The target is a peptidyl-prolyl cis-trans isomerase from Gammaproteobacteria.

Target sequence: MNIKYPALILCAILAQSPLTATAFTHTPTHSTTSGLTYRIIQDGHGKKPALHDEVEILFTSYNAKGEVLEGTLNGVPVILPVSEMFTGLKESLLLMPVGATYEFDIPTHLGYQEEGKSGRQAAKYRIELLRINP

Starting minibinder sequence: LEDFSSEFLRSYYYILMLARSLPGRSEEARRRLEELLEEFRELAGGDSEESRRAAREYRRRAKEIIEEEAAQ

Structure prediction before any mutation:
């Protein structure tokens, strides 16, 4: 039957990580002309991804209260094609040098589409960029 | 609670992120990805070889949907 456990299960596991909310209050905020804002948590020294690259990342997403909603678990990274990502995530990945950890606030006009909701959804991500074209 | 394998998590986030990028996709590809994600959410995420093989198969199916759309 229609069981919607995976997203809720992952969110419940990650929602018990209380330390992540406090890290976001102490770094300068950057803005782009598109309206994307971000903070540099850990600087990187490598190349930045190009549109046609794949990226290997760790990420965490957050709700408006700063609580963890979901993210890569147990240090298991995901490999994603940059060009196939929604607008705000695509722009975010193109900004990051390898080795960096950034926190992004993606406004609704750059956001994603979620089934059952009208319009694009804003997102808040913390992303660690591990490798390009692994 | 949940003991999700690396293969399950990699496939889950791959499919989820593709599905979230729907504004740039055909209606058919959107429907196929959303159906695939729903099916995948119902799978057991354990560490058995069957579970890992299923996770890889679903990631492959998601990639095929995107490749078929791009060929159109």
């Amino acid at each position: 039957m229609n069981i919607k456990y995976p997203a809720l299960i992952l969110c419940a596991i990650l929602a018990q990580s209380p330390l992540t909310a406090t890290a976001f209050t102490h770094t300068p905020t950057h803005s782009t002309t598109s309206g994307l804002t971000y903070r540099i948590i850990q600087d990187g020294h490598g190349k930045k991804p190009a549109l046609h690259d794949e990226v290997e990342i760790l990420f965490t997403s957050y709700n408006a209260k700063g609580e963890v909603l979901e993210g890569t678990l147990n240090g298991v990274p995901v490999i994603l094609p940059v060009s196939e990502m929604f607008t705000g995530l695509k722009e975010s990945l193109l900004l990051m040098p390898v080795g960096a950890t950034y926190e992004f606030d993606i406004p609704t006009h750059l956001g994603y589409q979620e089934e059952g909701k009208s319009g694009r959804q804003a997102a808040k991500y913390r992303i660690e960029l591990l490798r390009i074209n692994p | 609670l949940e003991d999700f394998s690396s293969e399950f998590l990699r496939s889950y986030y791959y499919i989820l992120m593709l599905a979230r990028s729907l504004p740039g996709r055909s209606e058919e590809a959107r429907r196929r990805l959303e159906e695939l994600l729903e099916e995948f959410r119902e799978l057991a995420g354990g560490d058995s070889e069957e579970s890992r093989r299923a996770a890889r198969e679903y990631r492959r199916r998601a990639k095929e949907i995107i490749e078929e759309e791009a060929a159109q």

All structures and binding effects described here are computed predictions, not measurements.

If S to D at position 6 is applied to the binder, predicted binding goes up. The position lies in the first helix, where serine and aspartate both rest against the target's V76, so the contacts do not explain the gain. An acidic side chain near the start of a helix can stabilize it, which may play a part. The variant becomes the running best.

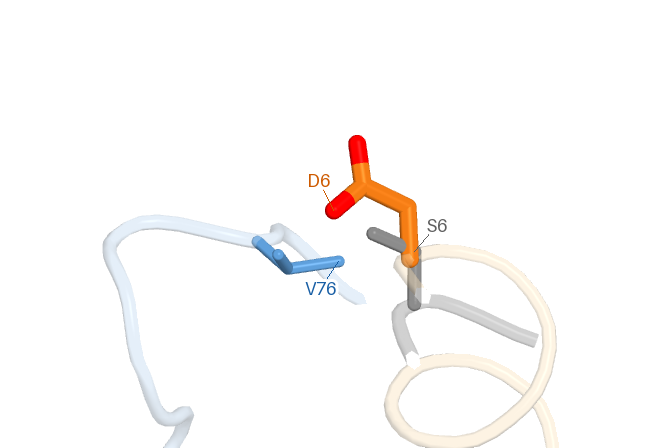
S to D at binder position 6 beside the target's V76, with the old side chain in gray, the new one in orange and target residues in blue. Each close-up shows one of several predicted models, with close polar atoms joined by dashes; some don't hold up in repeat predictions, and the text doesn't count them.

For L to F at position 1 together with E to G at position 34, the predicted call is no difference. Neither residue at the binder's N-terminus holds a steady contact with the target. In the second helix, binder E34 lies against the target's E115, placing like charges close together, and glycine removes both the contact and the repulsion. These effects may cancel, although the paired mutations cannot be judged separately. Neither is kept.

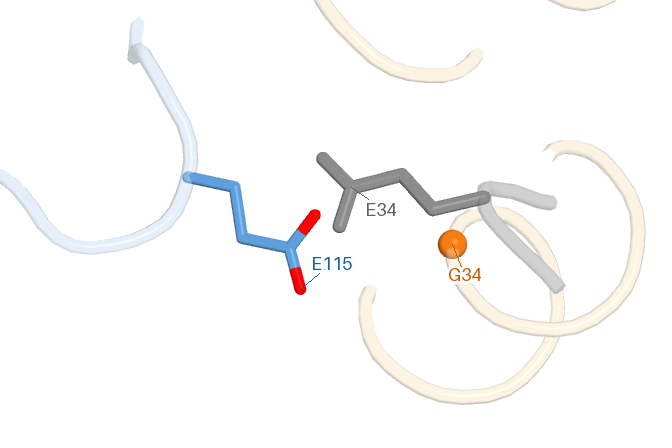
E to G at binder position 34, with the target's E115.

R to T at position 20, combined with G to Y at position 24, is expected to weaken binding. Binder R20, in the loop after the first helix, forms a salt bridge with the target's E70 and lies against its Y112. The much shorter threonine only grazes target F86, Y112 and Q113. In the same loop, glycine 24 brushes target Q113, whereas tyrosine finds no steady partner. Binder L16 gains a contact with target E70, but the variant is still set aside. Losing arginine's reach is a plausible cause, as is replacing a flexible loop glycine.

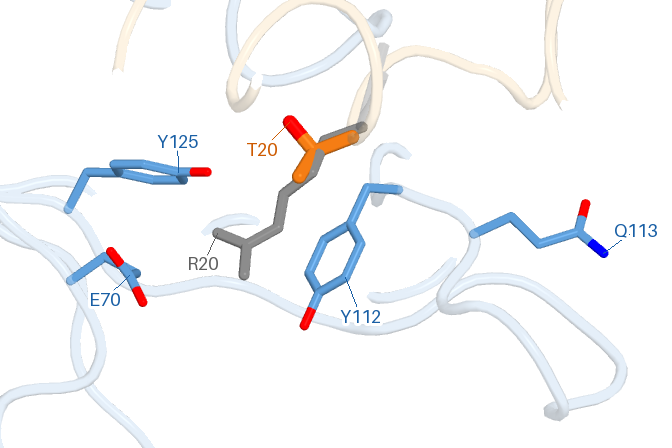
R to T at binder position 20, with the target's E70, Y112, Q113 and Y125.

If the binder takes D to F at position 6, predicted binding falls sharply. Aspartate sits against the target's V76, but with phenylalanine the complex has no reliable modelled arrangement, so there are no new contacts to interpret. A large aromatic ring may be a poor fit at this edge of the interface. Aspartate stays.

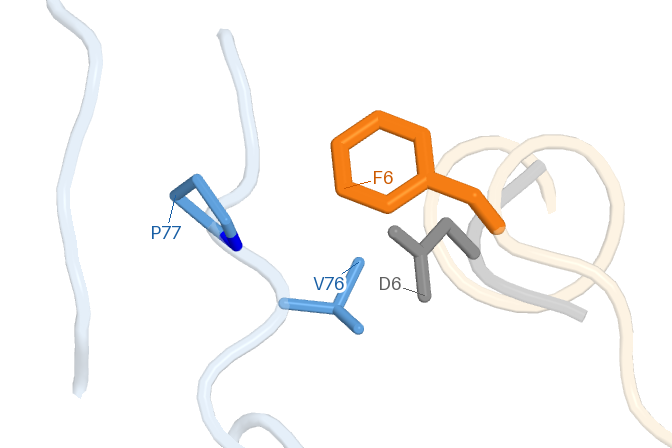
D to F at binder position 6, with the target's V76 and P77.

For D to L at position 6, the prediction is worse binding. Leucine keeps the contact with the target's V76. Elsewhere, binder M17 gains a contact with target M85 and binder S21 a hydrogen bond to the backbone of target E84, while binder I66 loses touch with E84. Although valine might seem to invite a hydrophobic partner, the results with leucine and phenylalanine suggest that this position prefers a polar one. The mutation is dropped.

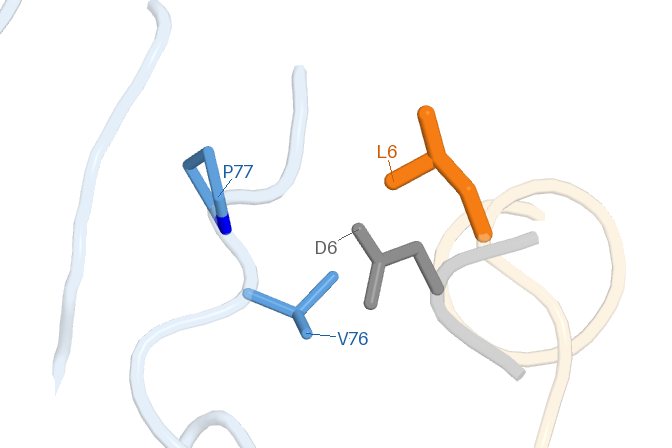
D to L at binder position 6, with the target's V76 and P77.

K to E at position 63 is expected to weaken binding. This residue of the third helix has no steady target contact with either charge. Binder M17 picks up target M85, and binder I66, about a turn along from the mutation, loses target E84. The charge reversal may act indirectly, by disturbing the helix or making the binder more negative toward an acidic surface. Lysine is retained.

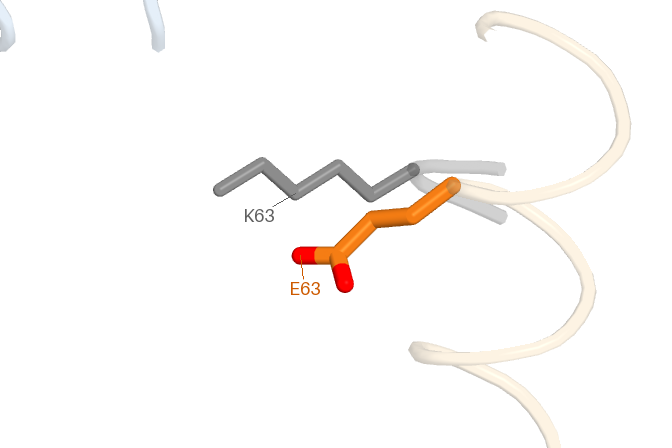
K to E at binder position 63, with no target residue near enough to be drawn.

If E to R at position 42 is applied, predicted binding goes down. Neither side chain engages the target steadily from this site in the second helix, and the contact between binder I66 and target E84 again disappears. The target's K4 is nearby and might disfavor another positive charge, but no direct contact establishes that. The running best is unchanged.

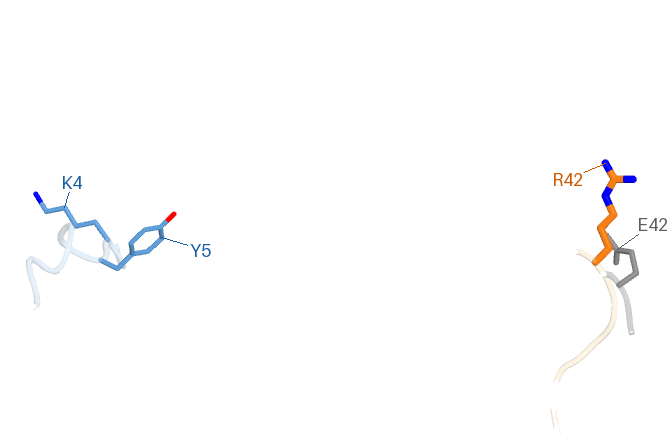
E to R at binder position 42, with the target's K4 and Y5.

For Y to D at position 12, the predicted call is worse. The tyrosine, in the first helix, has no steady target contact. Aspartate touches the target's P6 and hydrogen bonds to the backbone of its A7, while the binder settles into a different position and its I66 leaves target E84. New contacts need not mean a better complex: here they may not compensate for the rearrangement or the loss of the ring. Tyrosine stays.

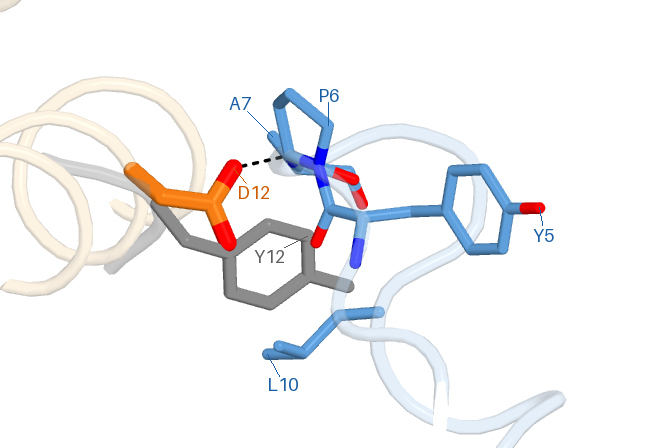
Y to D at binder position 12, with the target's Y5, P6, A7 and L10.

Y to M at position 14 is expected to weaken binding. From the first helix, tyrosine skims the target strand comprising V78, I79, L80 and P81. Methionine makes a firmer contact, but only with L80. Broad, light coverage by a rigid ring may suit this strand better than a localized contact from a flexible chain. The mutation is not kept.

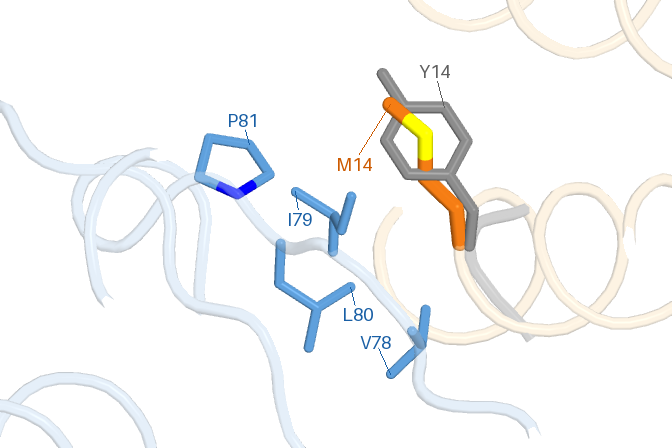
Y to M at binder position 14, with the target's V78, I79, L80 and P81.

If L to I at position 22 is applied, predicted binding stays about flat. Both isomers make only glancing contact with the target's Q113 from the loop after the first helix. Moving the side chain's branch point apparently changes little, and leucine remains in the running best.

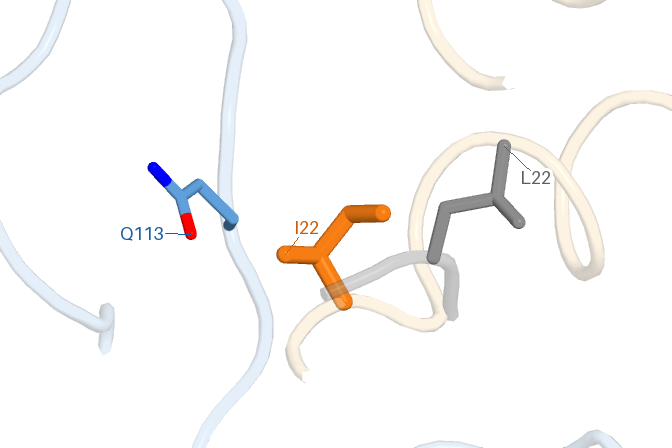
L to I at binder position 22, with the target's Q113.

For L to M at position 22 together with R to E at position 53, the prediction is better binding. The binder repositions, and residue 22 now brushes the target's E84 instead of Q113. Position 53, in the third helix, has no steady target contact before or after. The additions come elsewhere: binder M17 meets target M85, binder P23 meets target Q113, and binder R25 forms a salt bridge with target E84. Better seating of the loop may explain the gain, though neither mutation can be credited alone. Both enter the running best.

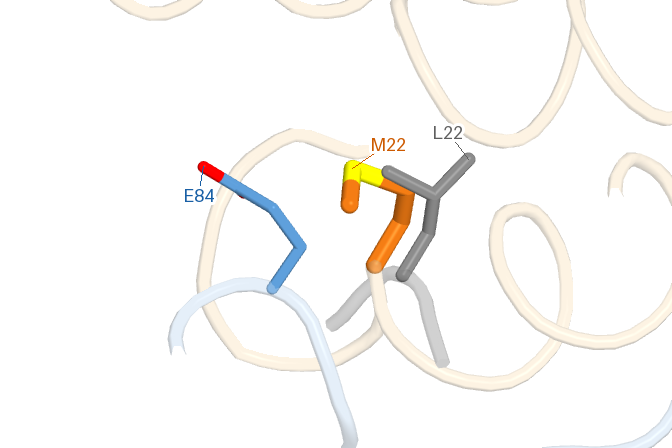
L to M at binder position 22, with the target's E84.

Y to T at position 12 is expected to weaken binding greatly. The tyrosine still lacks a steady target contact, yet with threonine no dependable binding arrangement emerges. Since aspartate also fares poorly here, the ring may support the binder's structure or its placement. Both replacements are also relatively poor helix formers. The variant is discarded.

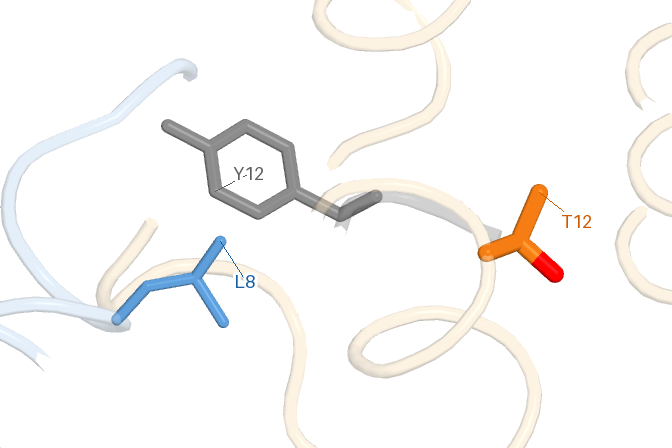
Y to T at binder position 12, with the variant overlaid on the earlier design's pose and the target's L8 drawn.

If the binder takes E to Q at position 42, predicted binding holds roughly level. Glutamate makes slight contact with the target's K4, and glutamine has no steady partner. The negative charge therefore seems dispensable, even though the positive arginine is disfavored. Glutamate is retained.

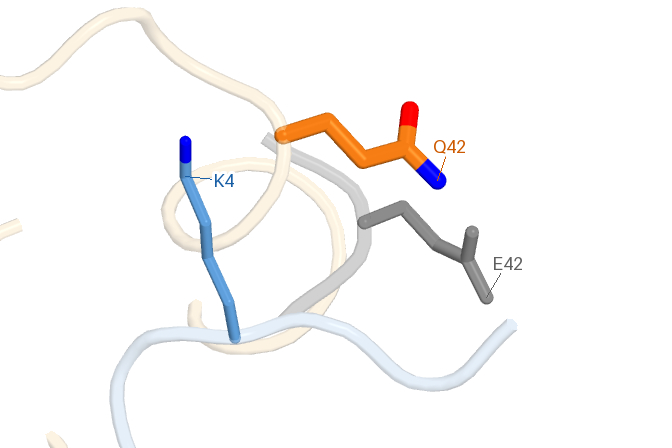
E to Q at binder position 42, with the target's K4.

For M to P at position 22, the predicted call is better. Where methionine only grazes the target's E84, proline sits against its F86, and the binder moves. Binder R20 also reaches target F86, binder L16 meets target E70, and binder Y13 adds a hydrogen bond to the backbone of target L73. In exchange, binder M17 and S21 lose target M85, and binder R20 gives up its salt bridge with target E70. Proline restricts the backbone and pairs well with aromatic rings, so it may both shape the loop and anchor it. The variant becomes the running best.

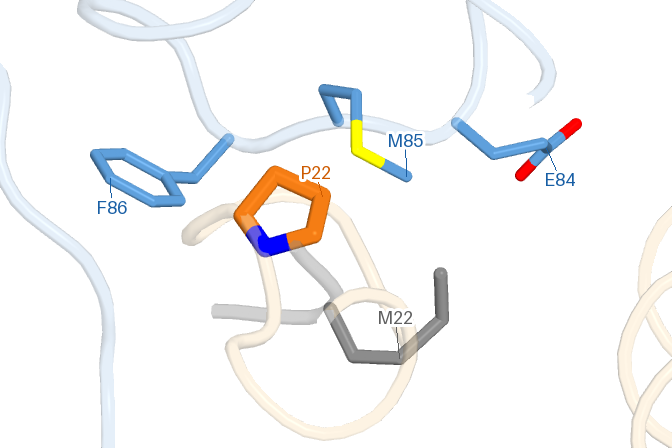
M to P at binder position 22, with the old binder overlaid on the new pose and the target's E84, M85 and F86 drawn.

P to A at position 22 is expected to weaken binding. Alanine contacts the target's Q113 rather than F86, and much of the preceding rearrangement reverses. Binder R20 leaves target F86, regains the salt bridge with target E70 and makes a backbone hydrogen bond with target Q113. Binder M17 returns to target M85, while binder L16 loses target E70 and binder Y13 loses its bond to target L73. The arrangement around F86 appears to be worth more than the recovered contacts, and small size alone does not reproduce it. Proline stays.

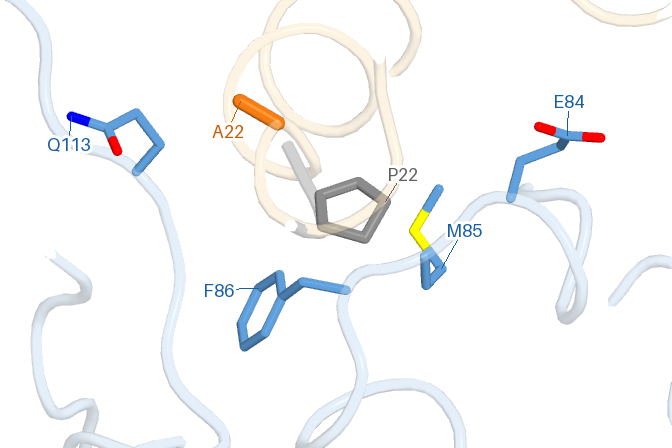
P to A at binder position 22, with the target's E84, M85, F86 and Q113.

If Y to D at position 13 is applied, predicted binding goes up. Tyrosine, in the middle of the first helix, lies against the target's F59, G71, T72 and V78 and hydrogen bonds to the backbone of G71 and L73. Aspartate keeps F59, T72 and V78 but makes neither hydrogen bond. Meanwhile, binder L9 gains target N74, binder Y12 gains target I9, and binder R41 gains target Y5. A charge is not an obvious match for phenylalanine and valine, so the benefit may come from reduced bulk letting neighboring surfaces meet. The mutation is carried forward.

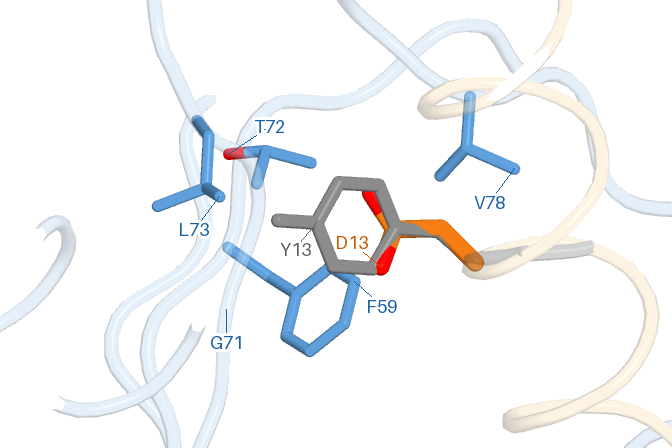
Y to D at binder position 13, with the old binder overlaid on the new pose and the target's F59, G71, T72, L73 and V78 drawn.

For P to R at position 22, the prediction is far worse binding. Like alanine, arginine contacts the target's Q113 instead of F86. Binder S21 gains target M85, but binder R20 loses target F86, and binder F4 and Y12 lose target L8 and I9, respectively. The nearby target residues E114 and E115 provide no salt bridge to the new arginine. Removing proline seems to loosen the interface well beyond the loop, and the variant is rejected.

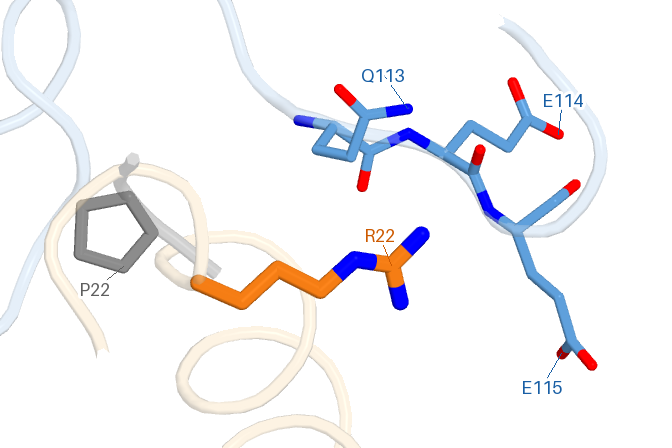
P to R at binder position 22, with the old binder overlaid on the new pose and the target's Q113, E114 and E115 drawn.

D to E at position 6 is expected to leave binding about as it is. Glutamate preserves the contact with the target's V76, and the loss of the contact between binder R41 and target Y5 has little apparent cost. Acidic character seems to matter more here than exact length. Aspartate is kept.

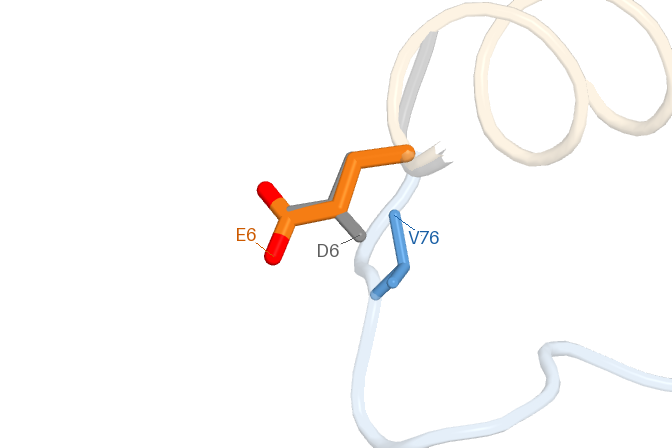
D to E at binder position 6, with the target's V76.

The best design overall carries S to D at position 6, Y to D at position 13, L to P at position 22 and R to E at position 53. It is predicted to bind far better than the starting design, with a confidently modelled interface.

Final sequence: LEDFSDEFLRSYDYILMLARSPPGRSEEARRRLEELLEEFRELAGGDSEESREAAREYRRRAKEIIEEEAAQ

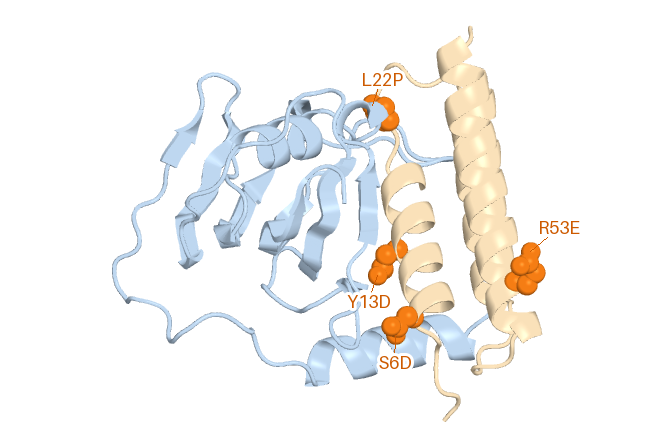
The whole final complex, with the target in pale blue, the binder in pale orange and side chains that differ from the start as orange spheres.

The predictions favor a binder whose first helix presents a largely hydrophobic face to this target. Binder F4, F8 and Y12 cover the target's N-terminal Y5, L8 and I9, binder L9 meets target L73, N74 and V76, and binder M17 sits against target F59, L80 and Y125. Of these binder positions, only 12 is varied, and it prefers tyrosine to small polar residues. Position 14 likewise prefers tyrosine to methionine. Position 6 favors an acid over a bulky hydrophobe, and position 13 favors compact aspartate over tyrosine.

In the following loop, the predictions favor proline at position 22, which joins binder R20 against the target's F86. Alanine and arginine at 22 are to be avoided. Around this patch, binder R25, R30 and R41 form modelled salt bridges with target E84, E115 and E70, respectively, though their individual contributions are untested. Charge reversals at binder positions 42 and 63 are disfavored despite the lack of steady contact there. Overall, the predictions reward side chains that let the helix and loop seat together, even at the cost of an individual hydrogen bond or salt bridge.